Nanobody mutations against an Alistipes Arm DNA-binding domain

A tyrosine on a helix was the most distinctive residue of this site, offering a broad aromatic ring between an isoleucine and an asparagine on neighbouring turns. The target was the Arm DNA-binding domain-containing protein from Alistipes, possibly just one domain of it, and the binder was a nanobody. All structures and outcomes here were computed, so every statement about binding is a prediction from a modelled interface.

Target sequence: MKRTTFSVVFFCKKTKLTKKGTAPIYARITTSGRSTEIYTQCRIEPEHWNQRLERCMLRDPVSTQINGILATYRTNILAAYG

Starting nanobody: QVQLQESGGGLVQAGGSLRLSCAASGRTSSINVAGWFRQAPGTEREFVAAIIIIFGITYYADSVKGRFTISIDKAKNTVYLQMNSLKPEDTAVYYCAAAEELYTRSWAKYWGQGTQVTVSS

Folding the sequences together gives this model.
């Protein structure tokens, strides 16, 4: 039996960095080798983004809210797949 | 130019409920994030809840999770905060907030004038 693969990865798209020093956070959704990207409506300064952990490393209230919003995106995307 | 107008505040006994409304007017097509903040006397304004409008993605402060629900009626350009199981600690001026995007240096671009919620014991 062969199982389909599914992943959700959040990343900071540094190629879209603005003069204000922020870049947009996207979700990359991959299903059986095919990918799509959605914009999360969140931006972050790339120097504060940890790609391994997929989160903002600052501890201020707004960064905490962004990390919580990304967790909610992940939950909802996984629920829709499943 | 976006204007935000809150309503629905008032006096309520502990354990009670209130529903706040925030009507948006003006150039609302660029608004993608909405939320609620609150401020009690002698404290800093604190985050309560947010919604990513297009996807309905919500996030809540730990102190209100499970008791408050943020929602939106896109046709009316109106954001709601349903507040259940209210506690005296919820007493504050509640502010509606809106933004084009959420980012680490600045949450909200537009603010309402606030509505008072008072929860008596």
């Amino acid at each position: 039996m062969k199982r389909t693969t599914f992943s959700v990865v959040f990343f900071c798209k540094k190629t879209k960095l603005t003069k204000k020093g922020t870049a947009p956070i996207y979700a990359r959704i991959t299903t059986s080798g095919r990918s799509t990207e959605i914009y999360t409506q969140c931006r972050i300064e790339p120097e504060h983004w940890n790609q391994r952990l997929e989160r903002c490393m600052l501890r201020d209230p707004v960064s905490t809210q962004i990390n919580g919003i990304l967790a909610t995106y992940r939950t909802n995307i996984l629920a829709a797949y499943g | 130019q976006v204007q935000l107008q809150e309503s629905g505040g008032g006096l309520v006994q502990a354990g009670g409920s209130l529903r706040l409304s925030c009507a948006a007017s003006g150039r609302t097509s660029s608004i993608n994030v909405a939320g609620w903040f609150r401020q009690a006397p002698g404290t800093e304004r604190e985050f309560v809840a947010a919604i990513i409008i297009i996807f309905g993605i919500t996030y809540y402060a730990d102190s209100v999770k499970g008791r408050f629900t943020i929602s939106i009626d896109k046709a009316k350009n109106t954001v709601y905060l349903q507040m259940n199981s209210l506690k005296p600690e919820d007493t504050a001026v509640y502010y509606c907030a809106a933004a084009e995007e959420l980012y680490t240096r600045s949450w909200a671009k537009y603010w309402g004038q606030g509505t008072q919620v008072t929860v008596s014991s």

Numbering runs sequentially along each chain, not by an antibody scheme. In the starting model, the nanobody's CDR2 lay over that tyrosine, target Y73, and the helical surface around it. CDR3 followed the target from Y39 to E45 and also reached V62, Q65 and I66. All mutations were in the nanobody, and each variant was made from the running best and compared with it.

1. F55M+L102A was a much poorer predicted binder. In CDR2, F55 had rested against target Y73. In CDR3, L102 had formed backbone hydrogen bonds with target Q41 and R43 while its side chain touched C42 and I66. The variant could not be placed reliably on the target. Losing an aromatic ring and most of a leucine plausibly removed too much nonpolar contact, though the two effects could not be separated.

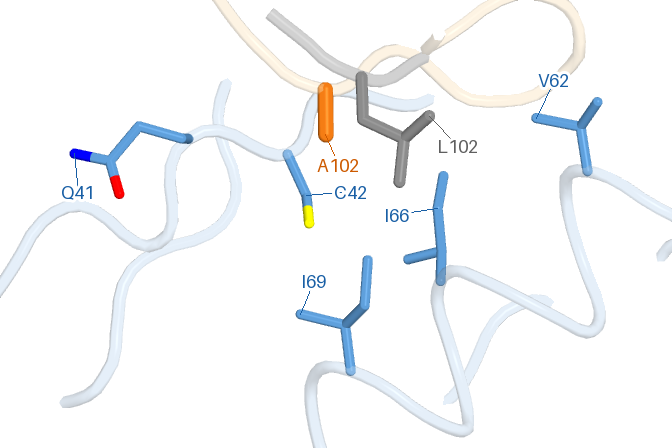
L102A beside target Q41, C42, V62, I66 and I69, with the old side chain in gray, the new one in orange and target residues in blue. Here and below, any dashes link polar atoms that lie close in one sampled model; a bond that most other predictions lack is treated as absent in the text.

2. I52M+W107H was predicted to be severely damaging. I52 in CDR2 had sat against target Q41, I69 and Y73, while W107 in CDR3 had covered target V62 and hydrogen bonded to Q65. No dependable complex emerged. Methionine is more flexible than isoleucine, and histidine offers much less nonpolar surface than tryptophan, so either could have loosened the fit.

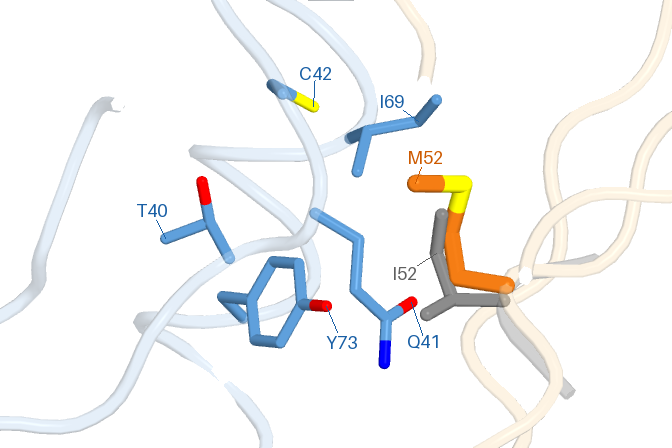
I52M near target Q41, I69 and Y73.

3. With I57L+W107N, predicted binding was sharply reduced. I57 in CDR2 had lain across target T72, Y73 and N76, and the variant had no trustworthy binding position. Leucine moved the branch point of that side chain, while asparagine at 107 kept a hydrogen bond donor but gave up the ring over target V62. Either change may have contributed.

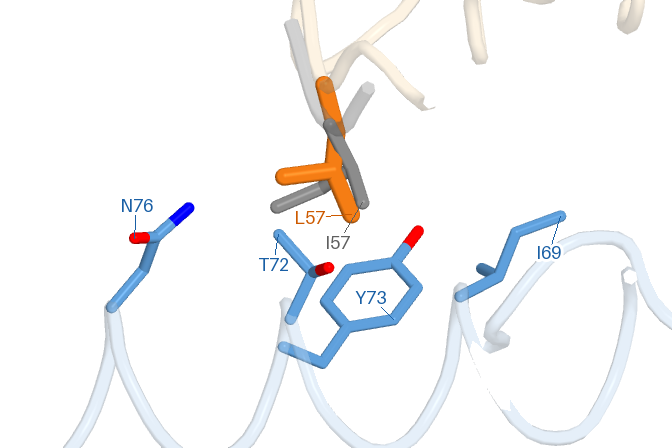
I57L facing target T72, Y73 and N76.

4. F55W+I57G was predicted to bind far worse. Both original residues had touched target Y73, and the model found no convincing arrangement for their replacements. Tryptophan may have been awkward to accommodate, while glycine removed a side chain from the helix surface and probably made CDR2 more flexible.

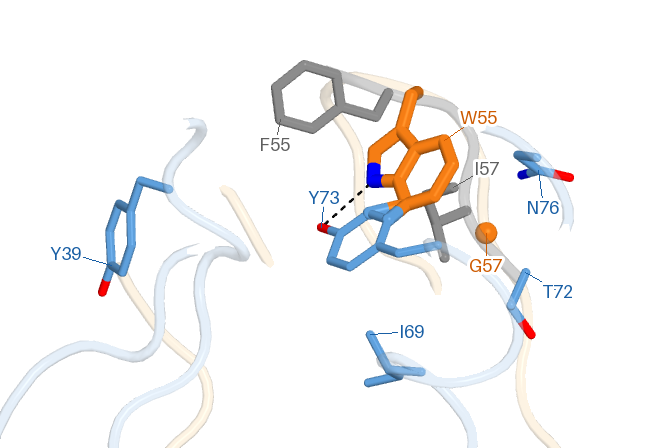
F55W+I57G around target I69, T72, Y73 and N76.

5. L102R was predicted to be very harmful, and as a single mutation it accounted for the whole loss. The variant's position on the target was uncertain. Leucine had nestled against target C42 and I66, so arginine would probably have pushed a charge into a nonpolar spot, close to the already positive target R43.

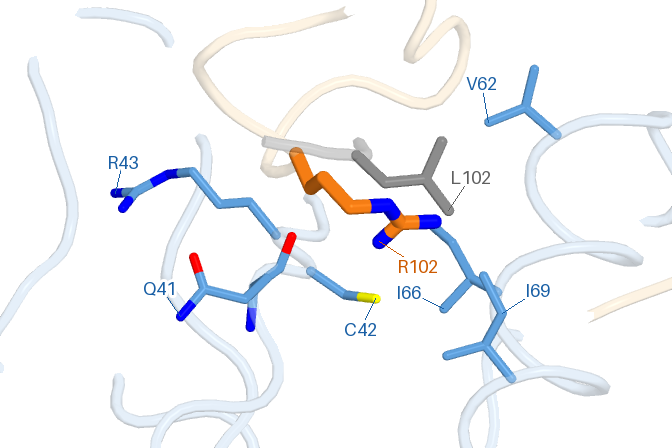
L102R, laid onto the earlier design's pose, among target C42, R43, V62 and I66.

6. T104R was a better predicted binder and became the running best. The threonine in CDR3 had touched target I44. Arginine instead reached target E45 and L58 and formed a salt bridge with E45. Next door, nanobody Y103 left target R43 for T22 and E45, hydrogen bonding to the latter. A long, positive side chain seemed to suit this acidic loop region, and the shift of Y103 may also have helped.

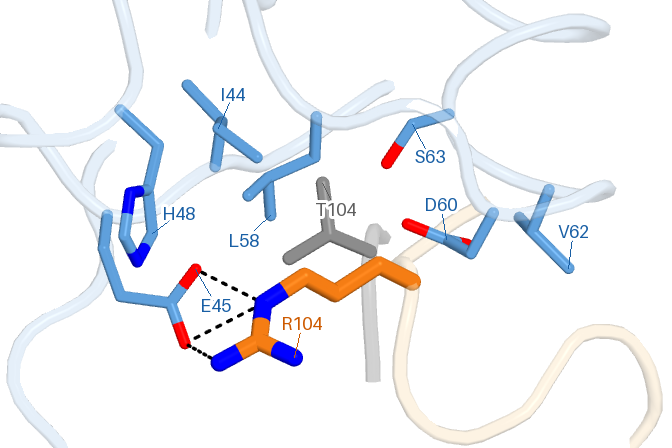
T104R near target I44, E45, L58 and D60.

7. E101T was predicted to bind worse. E101 in CDR3 had made a salt bridge with target R43 and a hydrogen bond to Y39. Threonine still touched R43 but kept neither interaction, and the hydrogen bond from N32 in CDR1 to target Q41 also disappeared. Both reach and charge had been removed, and either could have mattered.

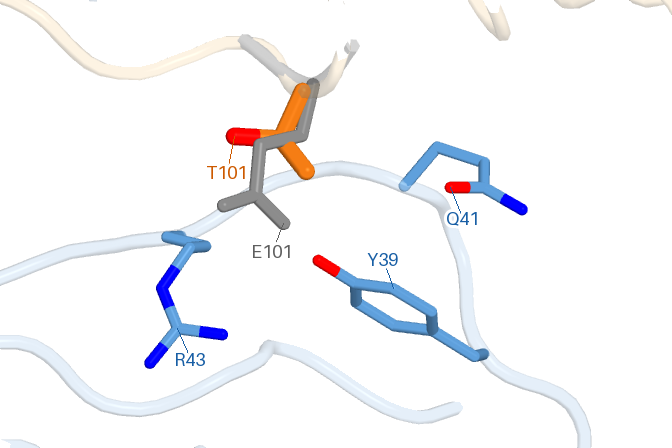
E101T beside target Y39, Q41 and R43.

8. R104T+W107F was predicted to be highly damaging. Back as threonine, position 104 touched target I44 and I66 and made a backbone hydrogen bond with R43, but the E45 salt bridge was gone and nanobody Y103 returned to target R43. F107 only grazed target V62 and Q65, and it lacked the ring NH that tryptophan can donate. Undoing T104R presumably explained part of the drop, with phenylalanine likely adding to it.

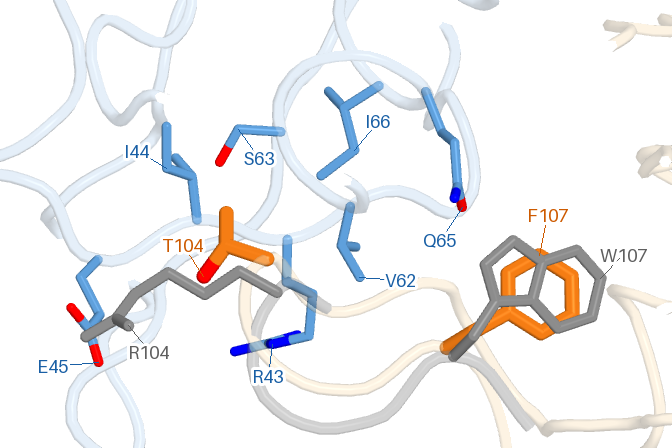
R104T+W107F with target I44, E45, V62, Q65 and I66.

9. For E101Q, predicted binding was reduced. Glutamine kept the hydrogen bond to target Y39 and the contact with R43, but could not form the salt bridge. Nanobody N32 again lost its hydrogen bond to target Q41. Because glutamine is nearly the same shape as glutamate, this result and E101T together pointed to the negative charge as the useful feature.

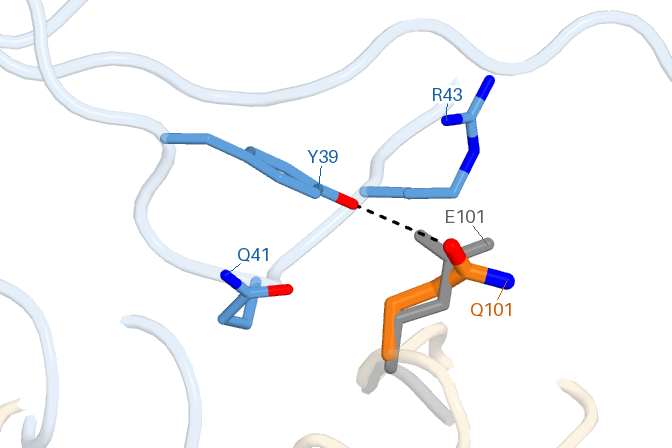
E101Q next to target Y39, Q41 and R43.

10. R104S was a poorer predicted binder. Serine touched target I44, hydrogen bonded to E45 and paired with the R43 backbone, but it gave up the salt bridge and the contact with L58. Nanobody Y103 moved from target T22 and E45 back to R43. As with threonine, a short neutral side chain apparently could not match arginine's reach and charge.

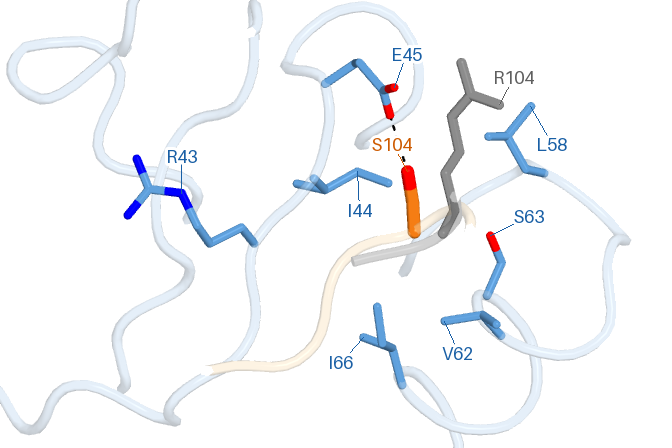
R104S among target R43, I44, E45 and L58.

11. I57S was predicted to bind much worse, and no reliable complex was obtained. Isoleucine had covered target T72, Y73 and N76, a job for which serine was probably too small and polar. This single mutation also suggested that the glycine in variant 4 could have been enough to cause that loss.

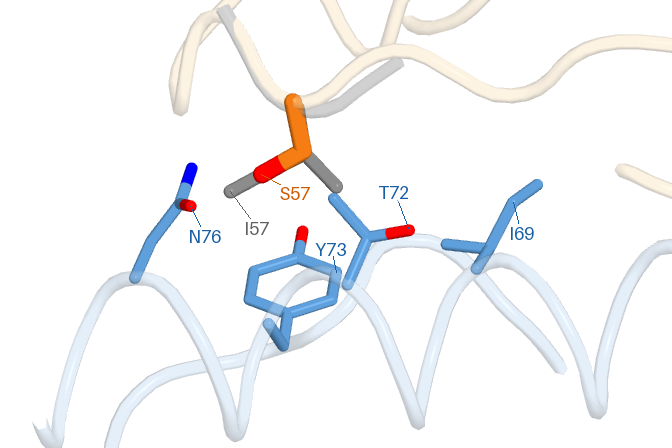
I57S, laid onto the earlier design's pose, opposite target T72, Y73 and N76.

12. A50V+I57P was predicted to be advantageous, and the running best took up both mutations. In CDR2, A50 had made no consistent contact, whereas valine reached target I69. Proline kept isoleucine's contacts with target T72 and Y73, though not N76. Meanwhile nanobody R104 gained a salt bridge with target D60, a contact with I44 and a backbone hydrogen bond with R43, and nanobody Y103 let go of target E45. Added nonpolar contact and a stiffer CDR2 were both plausible reasons, but the pair did not show which counted more.

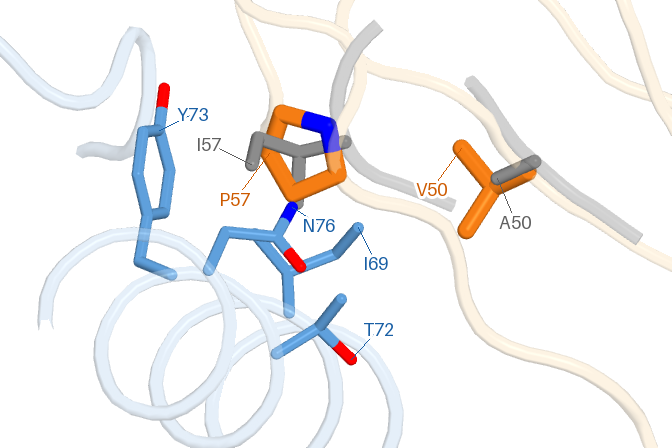
A50V+I57P against target I69, T72, Y73 and N76.

13. L102R+Y103R was a far poorer predicted binder, with no credible placement on the target. Nanobody Y103 had been only lightly engaged with target R43, V62 and I66, whereas L102 had been closely involved. L102R had already caused a large predicted loss alone, so this variant said little about position 103.

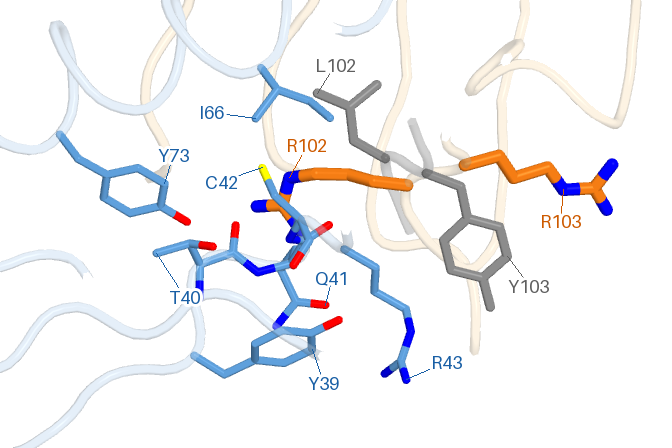
L102R+Y103R, laid onto the earlier design's pose, near target Q41, C42, R43 and I66.

14. F55Y+L102Y was predicted to be harmful. Y55 touched target I38 and Y73, just as F55 had in the running best. Y102 preserved the backbone hydrogen bonds and leucine's contacts, extended to target V62, Q65 and I69, and hydrogen bonded to Q65. Only the contact between nanobody Y59 and target I69 was lost, so the contacts did not readily explain the result. Crowding at 102 or a partly buried hydroxyl at 55 were possibilities.

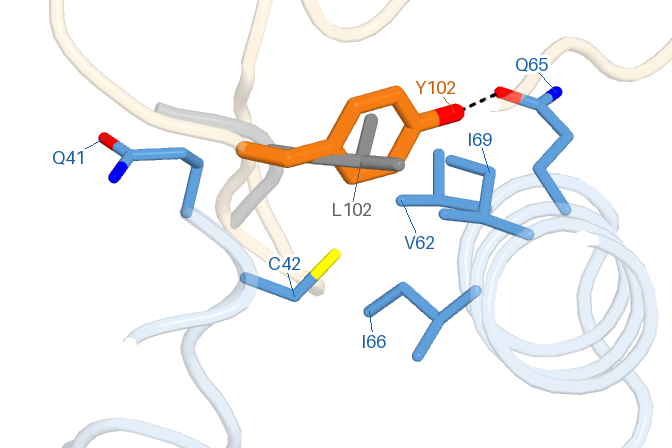
L102Y surrounded by target C42, V62, Q65, I66 and I69.

15. With P57L, predicted binding was reduced. Leucine touched target T72 and Y73 as proline had, but its neighbours suffered: nanobody I52 lost target I69 and Y73, and the backbone of nanobody T58 lost its hydrogen bond to target T72. Nanobody Y103 regained target E45, without making up the difference. The compact proline probably let the rest of CDR2 sit closer to the helix.

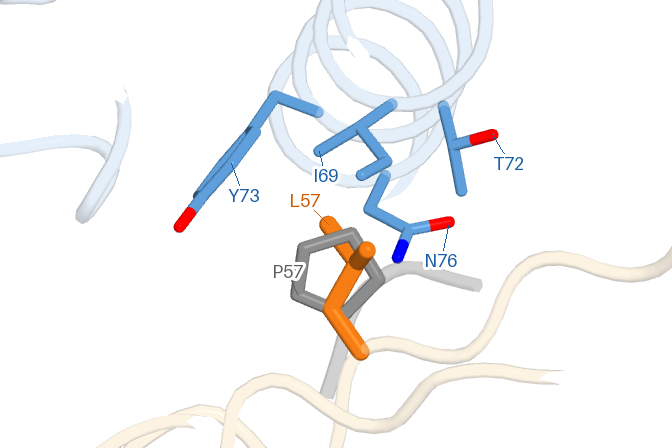
P57L beside target I69, T72 and Y73.

16. G56N+R105F was predicted to bind better and was carried forward as the running best. G56 in CDR2 had only brushed target N76, whereas N56 made a backbone hydrogen bond to it. Nanobody F55 also gained a backbone hydrogen bond to target N76, plus contacts with I77 and A80. In CDR3, F105 gave up arginine's salt bridge with target E45 and hardly met that residue, while nanobody R104 lost its backbone bond with target R43. The new contacts suggested that a better seated CDR2 drove the gain, though neither mutation was tried alone.

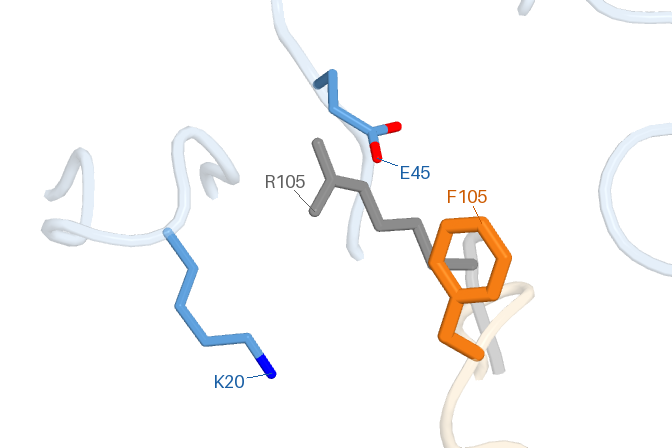
R105F near target K20 and E45.

17. F55L+P57F was predicted to be strongly damaging. L55 touched target T40 and Y73 but lost phenylalanine's contacts with I38, I77 and A80, along with the backbone bond to N76. F57 met target I69, T72 and Y73 as proline had. However, nanobody V50 and I52 both lost target I69, and I52 also lost Y73, with only a new contact from nanobody I54 to target Q41 in return. Less bulk at 55 and more at 57 probably unseated CDR2.

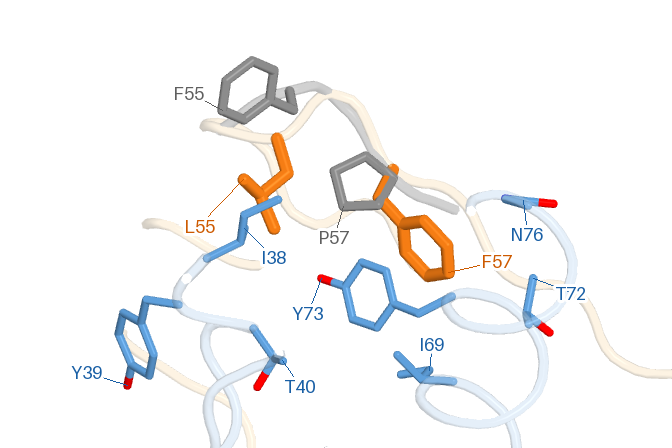
F55L+P57F, with the old binder laid onto the new pose, around target I38, T40, I69, Y73 and N76.

The overall best was variant 16, which carried A50V+G56N+I57P+T104R+R105F. It was a far better predicted binder than the starting nanobody, and its interface was modelled with confidence.

Final nanobody: QVQLQESGGGLVQAGGSLRLSCAASGRTSSINVAGWFRQAPGTEREFVAVIIIIFNPTYYADSVKGRFTISIDKAKNTVYLQMNSLKPEDTAVYYCAAAEELYRFSWAKYWGQGTQVTVSS

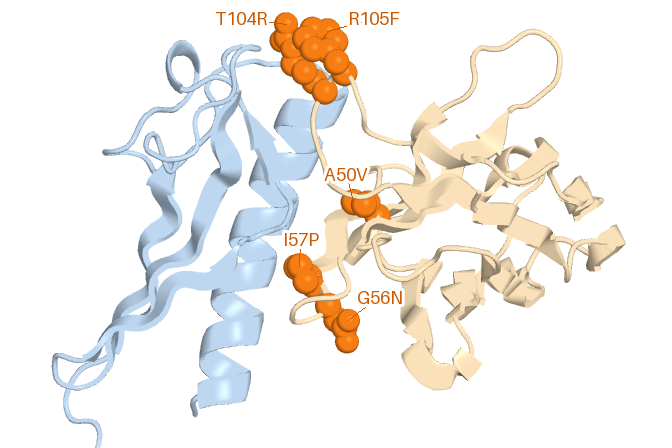
The whole final complex, with the target in pale blue, the nanobody in pale orange and side chains that differ from the start as orange spheres.

For this target, the predictions favored close nonpolar coverage of the helical surface around I69, T72 and Y73. Nanobody V50, I52, F55, P57 and Y59 supplied it, supported by backbone hydrogen bonds from nanobody F55 and N56 to target N76, and from nanobody T58 to target T72. Position 57 did best with compact, nonpolar proline, while serine and leucine each lowered predicted binding on their own. Phenylalanine was the safest choice at 55 and isoleucine at 52, although their replacements were only tried in pairs.

In CDR3, the predictions favored a negative charge at 101 for target R43 and Y39, and leucine at 102, with its backbone bonded to target Q41 and R43 and its side chain against C42, V62 and I66. They also favored a long, positive residue at 104 for the acidic region at target E45 and D60, with D60 the final partner. Tryptophan at 107 both covered target V62 and hydrogen bonded to Q65, and every variant replacing it fared much worse, always alongside another mutation. The salt bridge from 105 appeared dispensable. The clearest things to avoid were arginine at 102, a neutral residue at 101, a short side chain at 104, and a small polar residue or added bulk at 57.